# A minibinder for a carboxymuconolactone decarboxylase family protein

An aspartate stood out at this site, a negative charge on a helix just beside a greasy patch of leucine, methionine and isoleucine. It belonged to our target, a carboxymuconolactone decarboxylase family protein from Pseudomonadota.

The target's sequence: MAKNSKELQDALDHFMGTLGNIPDPIRAMRDYAPEALIGYTRTRKYLMRRPPESALDLRTKELVYVLLDVVTGNLPGAKNHLHAAMREGLTVPQLAEALMQTMAVCGITTWGQTGWRLCDYAASIERGEAVNEAGEAGLPALTAKAKAVAKSTSKKAPKAIAVKSKRRAA

The starting binder, 75 residues long: MRKRATVSAEELAEFLSRFMSPEEVEERMRRAGAGPELTAAQVRNYAQYFSLLLDDPGEARELIRRFERWFRRYF

The two are predicted to dock like this:
Amino acid sequence: MAKNSKELQDALDHFMGTLGNIPDPIRAMRDYAPEALIGYTRTRKYLMRRPPESALDLRTKELVYVLLDVVTGNLPGAKNHLHAAMREGLTVPQLAEALMQTMAVCGITTWGQTGWRLCDYAASIERGEAVNEAGEAGLPALTAKAKAVAKSTSKKAPKAIAVKSKRRAA
Amino acid sequence: MRKRATVSAEELAEFLSRFMSPEEVEERMRRAGAGPELTAAQVRNYAQYFSLLLDDPGEARELIRRFERWFRRYF
């Protein structure tokens, strides 16, 4: 394979543009298995799409990444995806529920080794204290991109109070 | 102390332009979403990224070597 082919440069551009850094595993793939990186980048471009081009919104996909990293014990990856998920509107209570669901299926050890740390880390992100691997701190105001995704995920029905006012008893 | 919290994207682009045309540096930083001010971590991430874009491994190592000296001027 030619060094720094157009496809390889495109792969680096993709990770830099979506993550703000080239993670060491991606750099190692570039160094030792560049064709594999090119293929993986095609998969990742598919995954990083947003509605309507994609069925899942980015917040949901990033939460799935967080939970998969928790199960596999990849705390650095989990932290990175958690930043992205929270930028897309994920809340600490939502994270905690998802981590309890993970614990129920995959065992207390996923919580004890990794999951509890993510809750504390999420709180530090909300306080503006945590810095991701891209060097970004906190939760900036919703971007137009994040607002478009949030609007897209809630487009199915207006979240009118009518549903709750029908209950009247609760 | 001479420590800074950030450097400007323009300051970093000037350094990187020693290794790649200024036009390509500006375009790639723009596509990557670089803001006007960059933290130490962001600057290090950009230096690594640009080093990986260079075809010559010797030039890539030289970029990193000179970057570390440049970096210490600011952080």

Every structure and outcome here was computed, and none was checked by experiment.

That aspartate was D13, and the binder's second helix met it with R28 and R31. The binder's third helix laid Y49, L52 and L53 across the target's L12 and its neighbours. Each round mutated the working design, the best one up to that point.

## The aspartate and the G20–N21 loop

We began with R31L+Q42R+N45I. Binder R31 had formed a salt bridge with target D13, Q42 had rested on G135, and N45 had touched N21 and hydrogen-bonded to the backbone of E133. The variant's predicted binding outperformed the start, and it became the working design. In a shifted pose, L31 leaned on D13, R42 hydrogen-bonded to the G20 backbone, I45 covered M16 and N21, and L53 gained a backbone hydrogen bond to Q9. Added nonpolar contact and arginine's longer reach may both have helped.

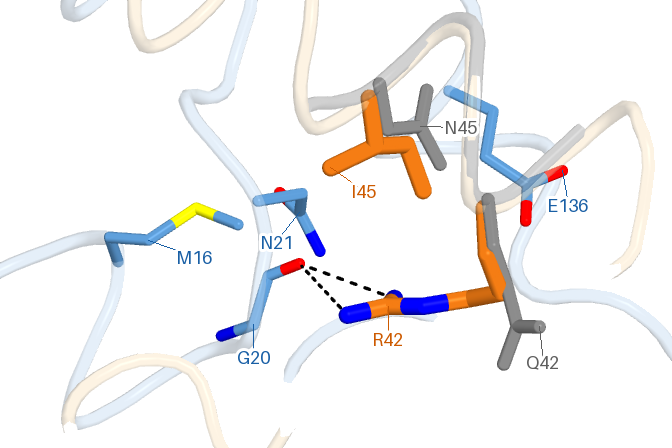
N45I and Q42R near target M16, G20 and N21, with old side chains gray, new ones orange and target residues blue. Dashes in these pictures mark polar contacts in a single prediction; the description keeps to bonds found in a majority of the models.

## The hydrophobic patch and its rim

Next came R42E+Q48R+L52A. Binder R42 had held the G20 backbone, Q48 had grazed target I22 and R27, and L52 had nestled among target L12, I22, R27 and R30. Affinity was estimated to be far lower than the working design's. No reliable pose emerged. Alanine would leave much of the leucine's space empty, and glutamate cannot donate arginine's hydrogen bond, so either could have contributed.

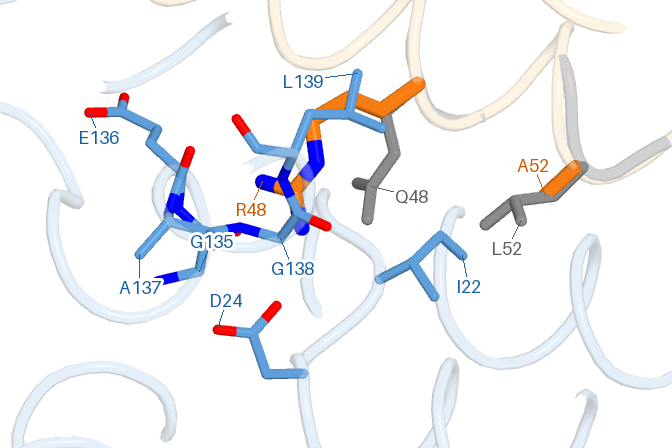
L52A and Q48R overlaid on the earlier pose, with target I22, D24 and G135 to L139.

In R28Y+R44V+F71Y, only binder R28 had a steady partner, its salt bridge to target D13. The takeaway was that predicted binding deteriorated sharply. The pose shifted, with Y28 hydrogen-bonding to Q9, V44 meeting G138 and L139, and Y71 meeting L139. New contacts farther along the target's tail apparently did not repay the loss of the salt bridge and of L31's contact with D13.

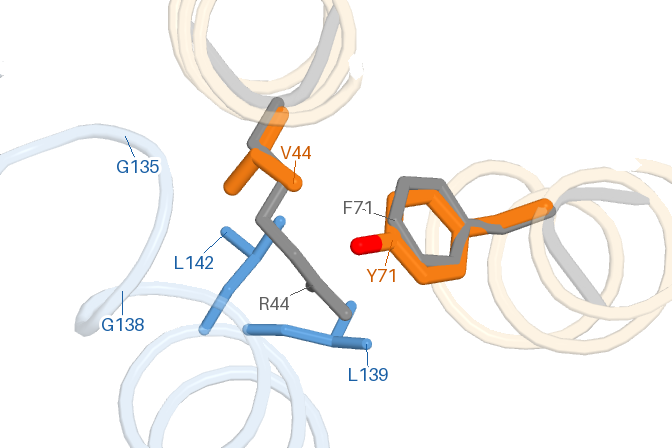
R44V and F71Y with target G135, G138, L139 and L142.

Then we had R2H+Q48L+Y49N. Binder R2 had no steady contact and Q48 was peripheral, while Y49 lay on target L12, M16 and I22 and hydrogen-bonded to D13. Modelled binding fell far short of the working design, and the binder could not be placed with confidence. A small, polar asparagine seemed a poor substitute for a ring covering a greasy surface.

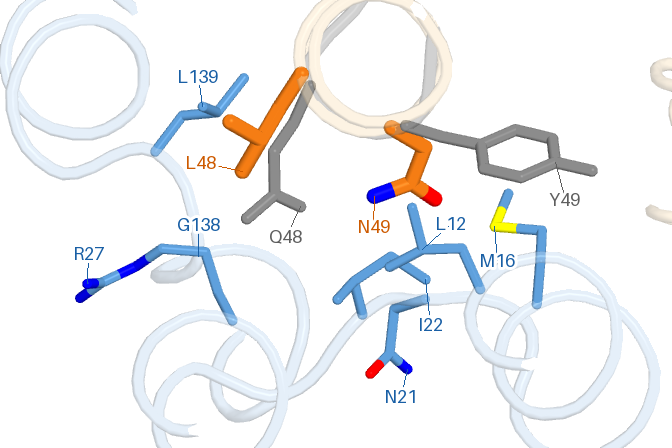
Y49N and Q48L overlaid on the earlier pose, with target L12, M16, I22 and R27.

Y49F+F67Y+F71I changed the same tyrosine, along with two binder phenylalanines that had no steady target contact. Estimated affinity was far below the working design's, again without a trustworthy pose. Phenylalanine kept the ring but lacked the hydroxyl for D13. That bond may have mattered, although the fourth-helix mutations could also have disturbed the binder's own packing.

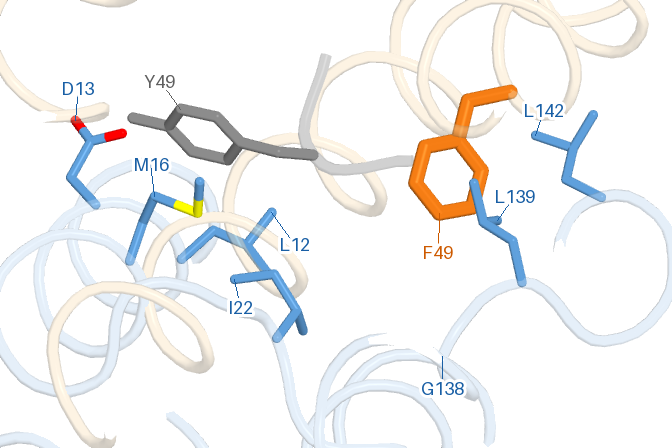
Y49F overlaid on the earlier pose, with target L12, D13, M16 and I22.

## Around M16 and the tail loop

With A32G+I45L+F67M, binder A32 had brushed target M16, I45 had covered M16 and N21, and F67 had no steady partner. The upshot was that predicted binding deteriorated. As the pose shifted, L45 kept N21 but traded M16 for G135, G32 skimmed M16 and G20, and M67 stayed unengaged. Less cover on the methionine was one possible cause, and glycine's tendency to loosen a helix was another.

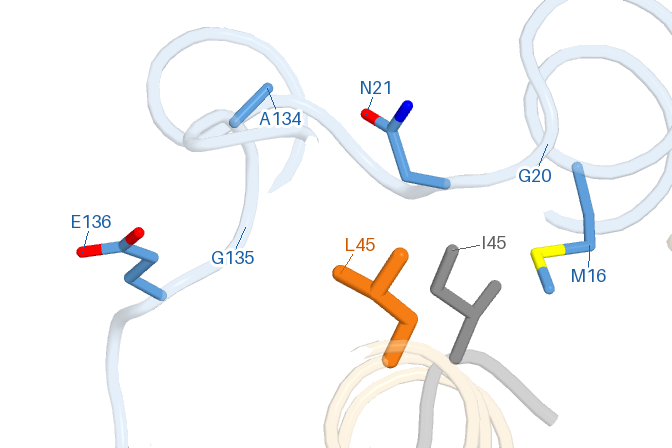
I45L with target M16, G20, N21 and G135.

R44N+A47R+Q48M involved little existing interface, since binder R44 and A47 had no steady contacts and Q48 only skimmed target I22 and R27. Computed binding greatly underperformed the working design, and no dependable pose was found. The contacts did not explain this one.

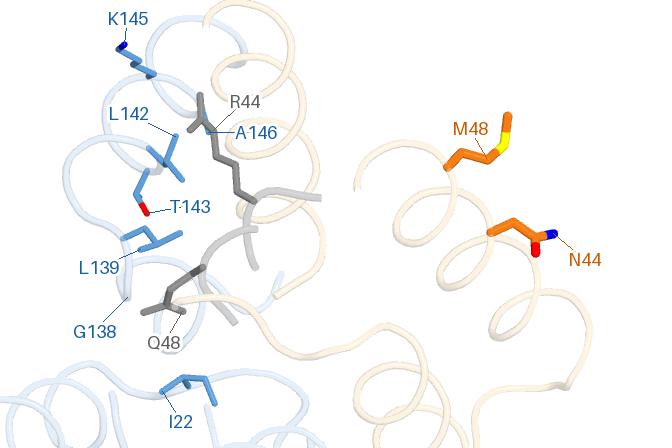
R44N and Q48M overlaid on the earlier pose, with target I22, G138, L139 and L142.

The next round was E27R+I45N+Y46L. The binder's E27 had no steady partner, I45 lay on target M16 and N21, and Y46 had packed against M16 in the starting design and still did. Affinity was estimated to be higher than the working design's, so this variant took its place.

The pose shifted, and N45 hydrogen-bonded to the backbone of A137 and G138, while R42 settled along G138, L139 and P140. The binder's new R27 only grazed D13, and L46 only grazed M16. A loop's exposed backbone offers polar groups that an amide can pair with and isoleucine cannot, which plausibly explained the gain. But the starting design had also carried N45, without these bonds, so its surroundings probably mattered too.

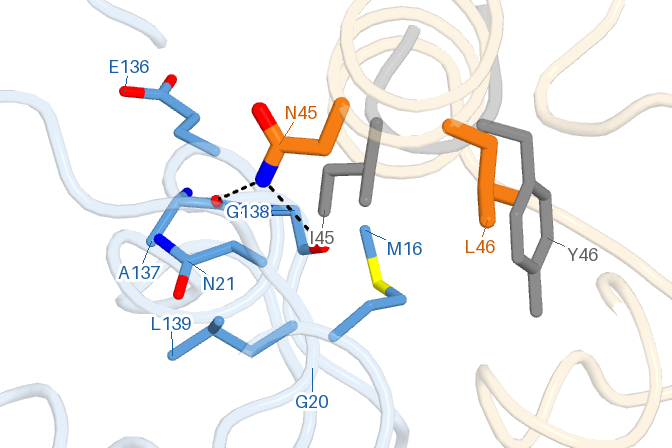
I45N and Y46L with target M16 and the loop from E136 to L139.

## The length of the third helix

A41L+Y49A+L52M altered three binder contacts: A41 against target E136, Y49 on the hydrophobic patch and D13, and L52 between L12, I22 and the target's two arginines. The message was a steep decline in predicted binding, with no reliable pose. Alanine removed both ring and hydroxyl, a likely cost, though the other two mutations could have added to it.

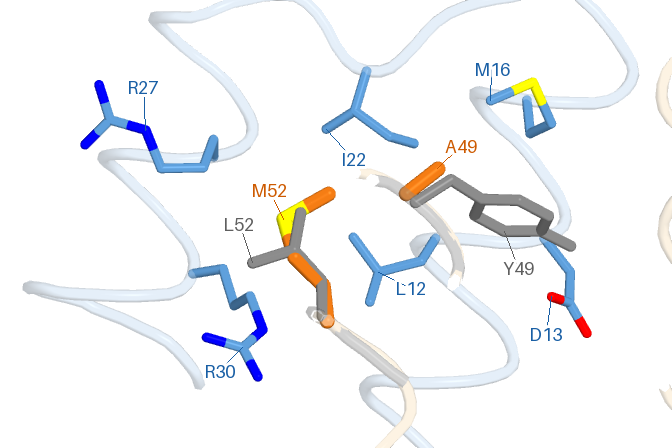
L52M and Y49A overlaid on the earlier pose, with target L12, D13, M16, I22, R27 and R30.

In L31R+A41S+R42E, binder L31 had lain on target D13 and G17, A41 on E136, and R42 along the tail loop, bonded to the backbones of G20 and G138. Modelled binding trailed the working design by a wide margin. The binder adopted a different pose, where R31 regained its salt bridge to D13, S41 brushed V131 and N132, and E42 held nothing steadily. Restoring that charge pair seemingly could not make up for losing the loop.

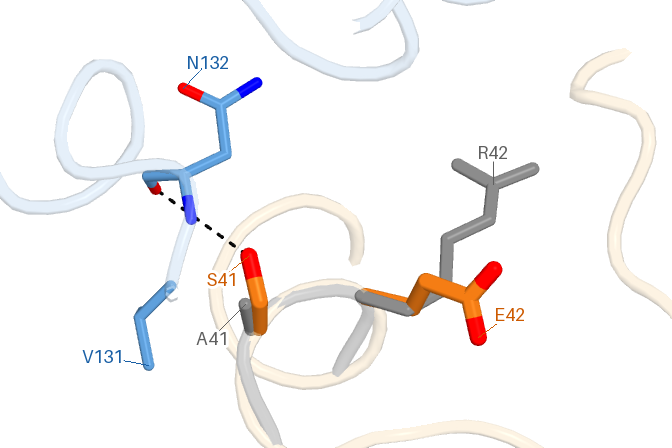
R42E and A41S with target V131 and N132.

R28E+A41V+R42E replaced the binder's salt bridge to target D13, its small contact with E136 and its arginine on the loop. Estimated affinity was much lower than the working design's, and the pose was unresolved. Both new glutamates would lie near acidic target residues, D13 and E136, so repulsion was a reasonable suspect.

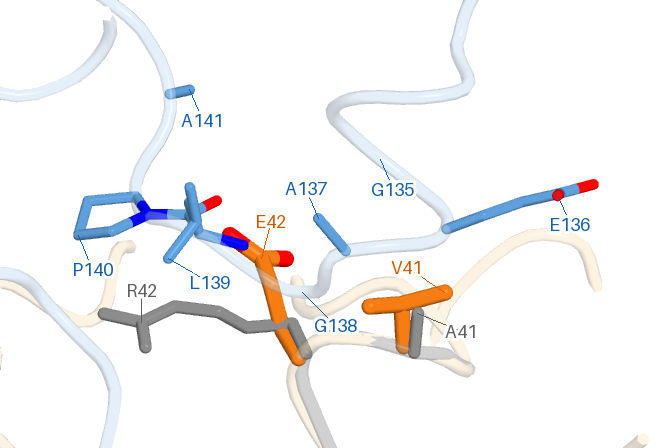
R42E and A41V overlaid on the earlier pose, with target G135 to A141.

## From S5 to R30

Then came L31R+L52V+D55V. Binder L31 had touched target D13 and G17, L52 had filled its niche and made a backbone hydrogen bond to R30, and D55 had hydrogen-bonded to S5. The takeaway was a large drop in predicted binding, with no convincing pose. Valine is shorter than leucine and less comfortable in a helix, and at position 55 it could not replace aspartate's polar bond.

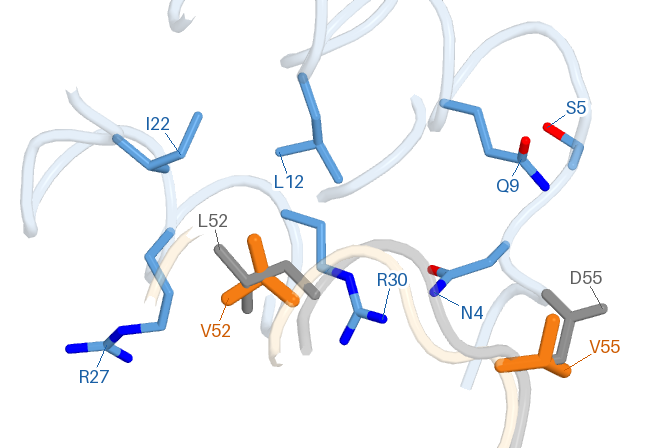
L52V and D55V with target S5, L12, I22, R27 and R30.

R28H+L52F+L54W put rings in place of binder R28, paired with target D13, L52, seated by L12 and I22, and L54, which skimmed R30. Computed binding badly underperformed the working design, and no pose could be trusted. Phenylalanine may have crowded the niche, while histidine, short and mostly neutral, would poorly imitate arginine.

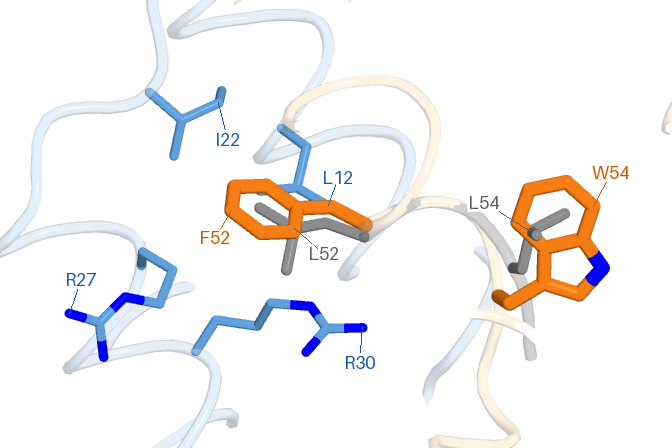
L52F and L54W overlaid on the earlier pose, with target L12, I22, R27 and R30.

## Both sides of the site

In R27H+R28A+L53F, the binder's R27 had grazed target D13, R28 had formed the salt bridge, and L53 had touched Q9 and L12, with a backbone hydrogen bond to Q9. Affinity was estimated to be far below the working design's. In a different pose, H27 hydrogen-bonded to D13, A28 had no steady contact, and F53 kept the packing without the backbone bond. Histidine's bond apparently could not stand in for the charge pair.

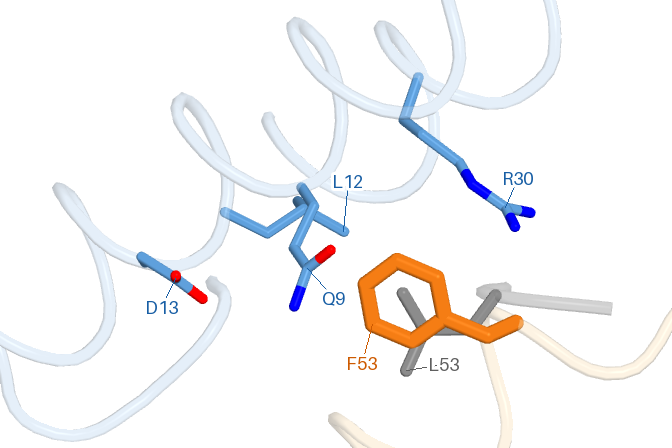
L53F with target Q9, L12, D13 and R30.

L31V+R42Q+L46M changed binder L31 on target D13 and G17, R42 on the tail loop, and L46 at the edge of M16. The upshot was that predicted binding deteriorated greatly. In the shifted pose, V31 kept only D13, M46 packed against M16, and R28 and D55 gained hydrogen bonds to Q9 and N4. But Q42 had no steady contact and N45 lost its hold on A137 and G138, suggesting that the arginine had helped position the asparagine.

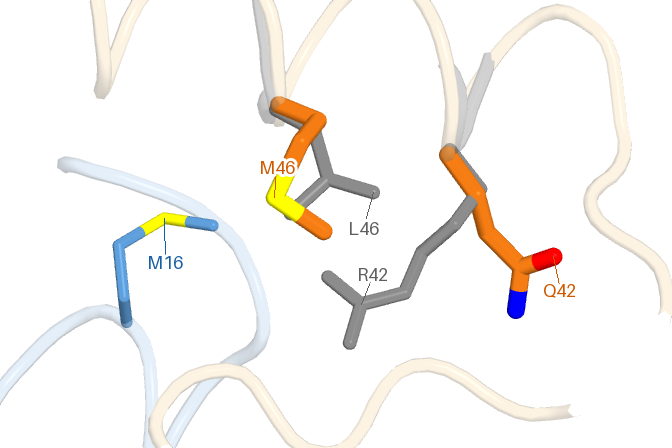
R42Q and L46M with target M16.

## The whole interface

The best design overall came from R31L+Q42R+N45I followed by E27R+I45N+Y46L, which returned position 45 to asparagine. Its predicted binding was far better than the start's, and its interface was modelled with confidence.

The final sequence: MRKRATVSAEELAEFLSRFMSPEEVERRMRLAGAGPELTAARVRNLAQYFSLLLDDPGEARELIRRFERWFRRYF

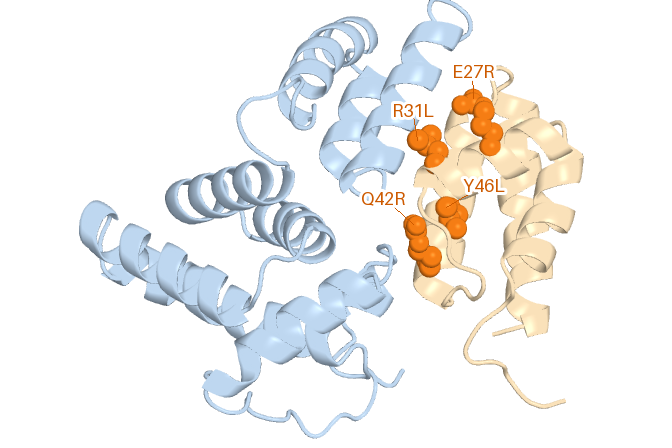
The final complex, with the target pale blue, the binder pale orange and side chains that differ from the start as orange spheres.

So what did this target want? Mutations always came in threes, so each preference was an inference. At the centre, the predictions favored binder Y49, with a ring for target L12, M16 and I22 and a hydroxyl for D13. Beside it they favored leucines at 52 and 53, with D55 reaching target S5. Target D13 was best served by a positive charge at binder 28 and a leucine at 31. The tail loop suited a small A41, a long hydrogen-bond donor in R42 and an amide in N45.

The predictions argued against acids at binder 28 or 42, against shrinking Y49 or removing its hydroxyl, against reshaping L52, and against giving up the D13 salt bridge or the hold on the loop for extra contacts elsewhere.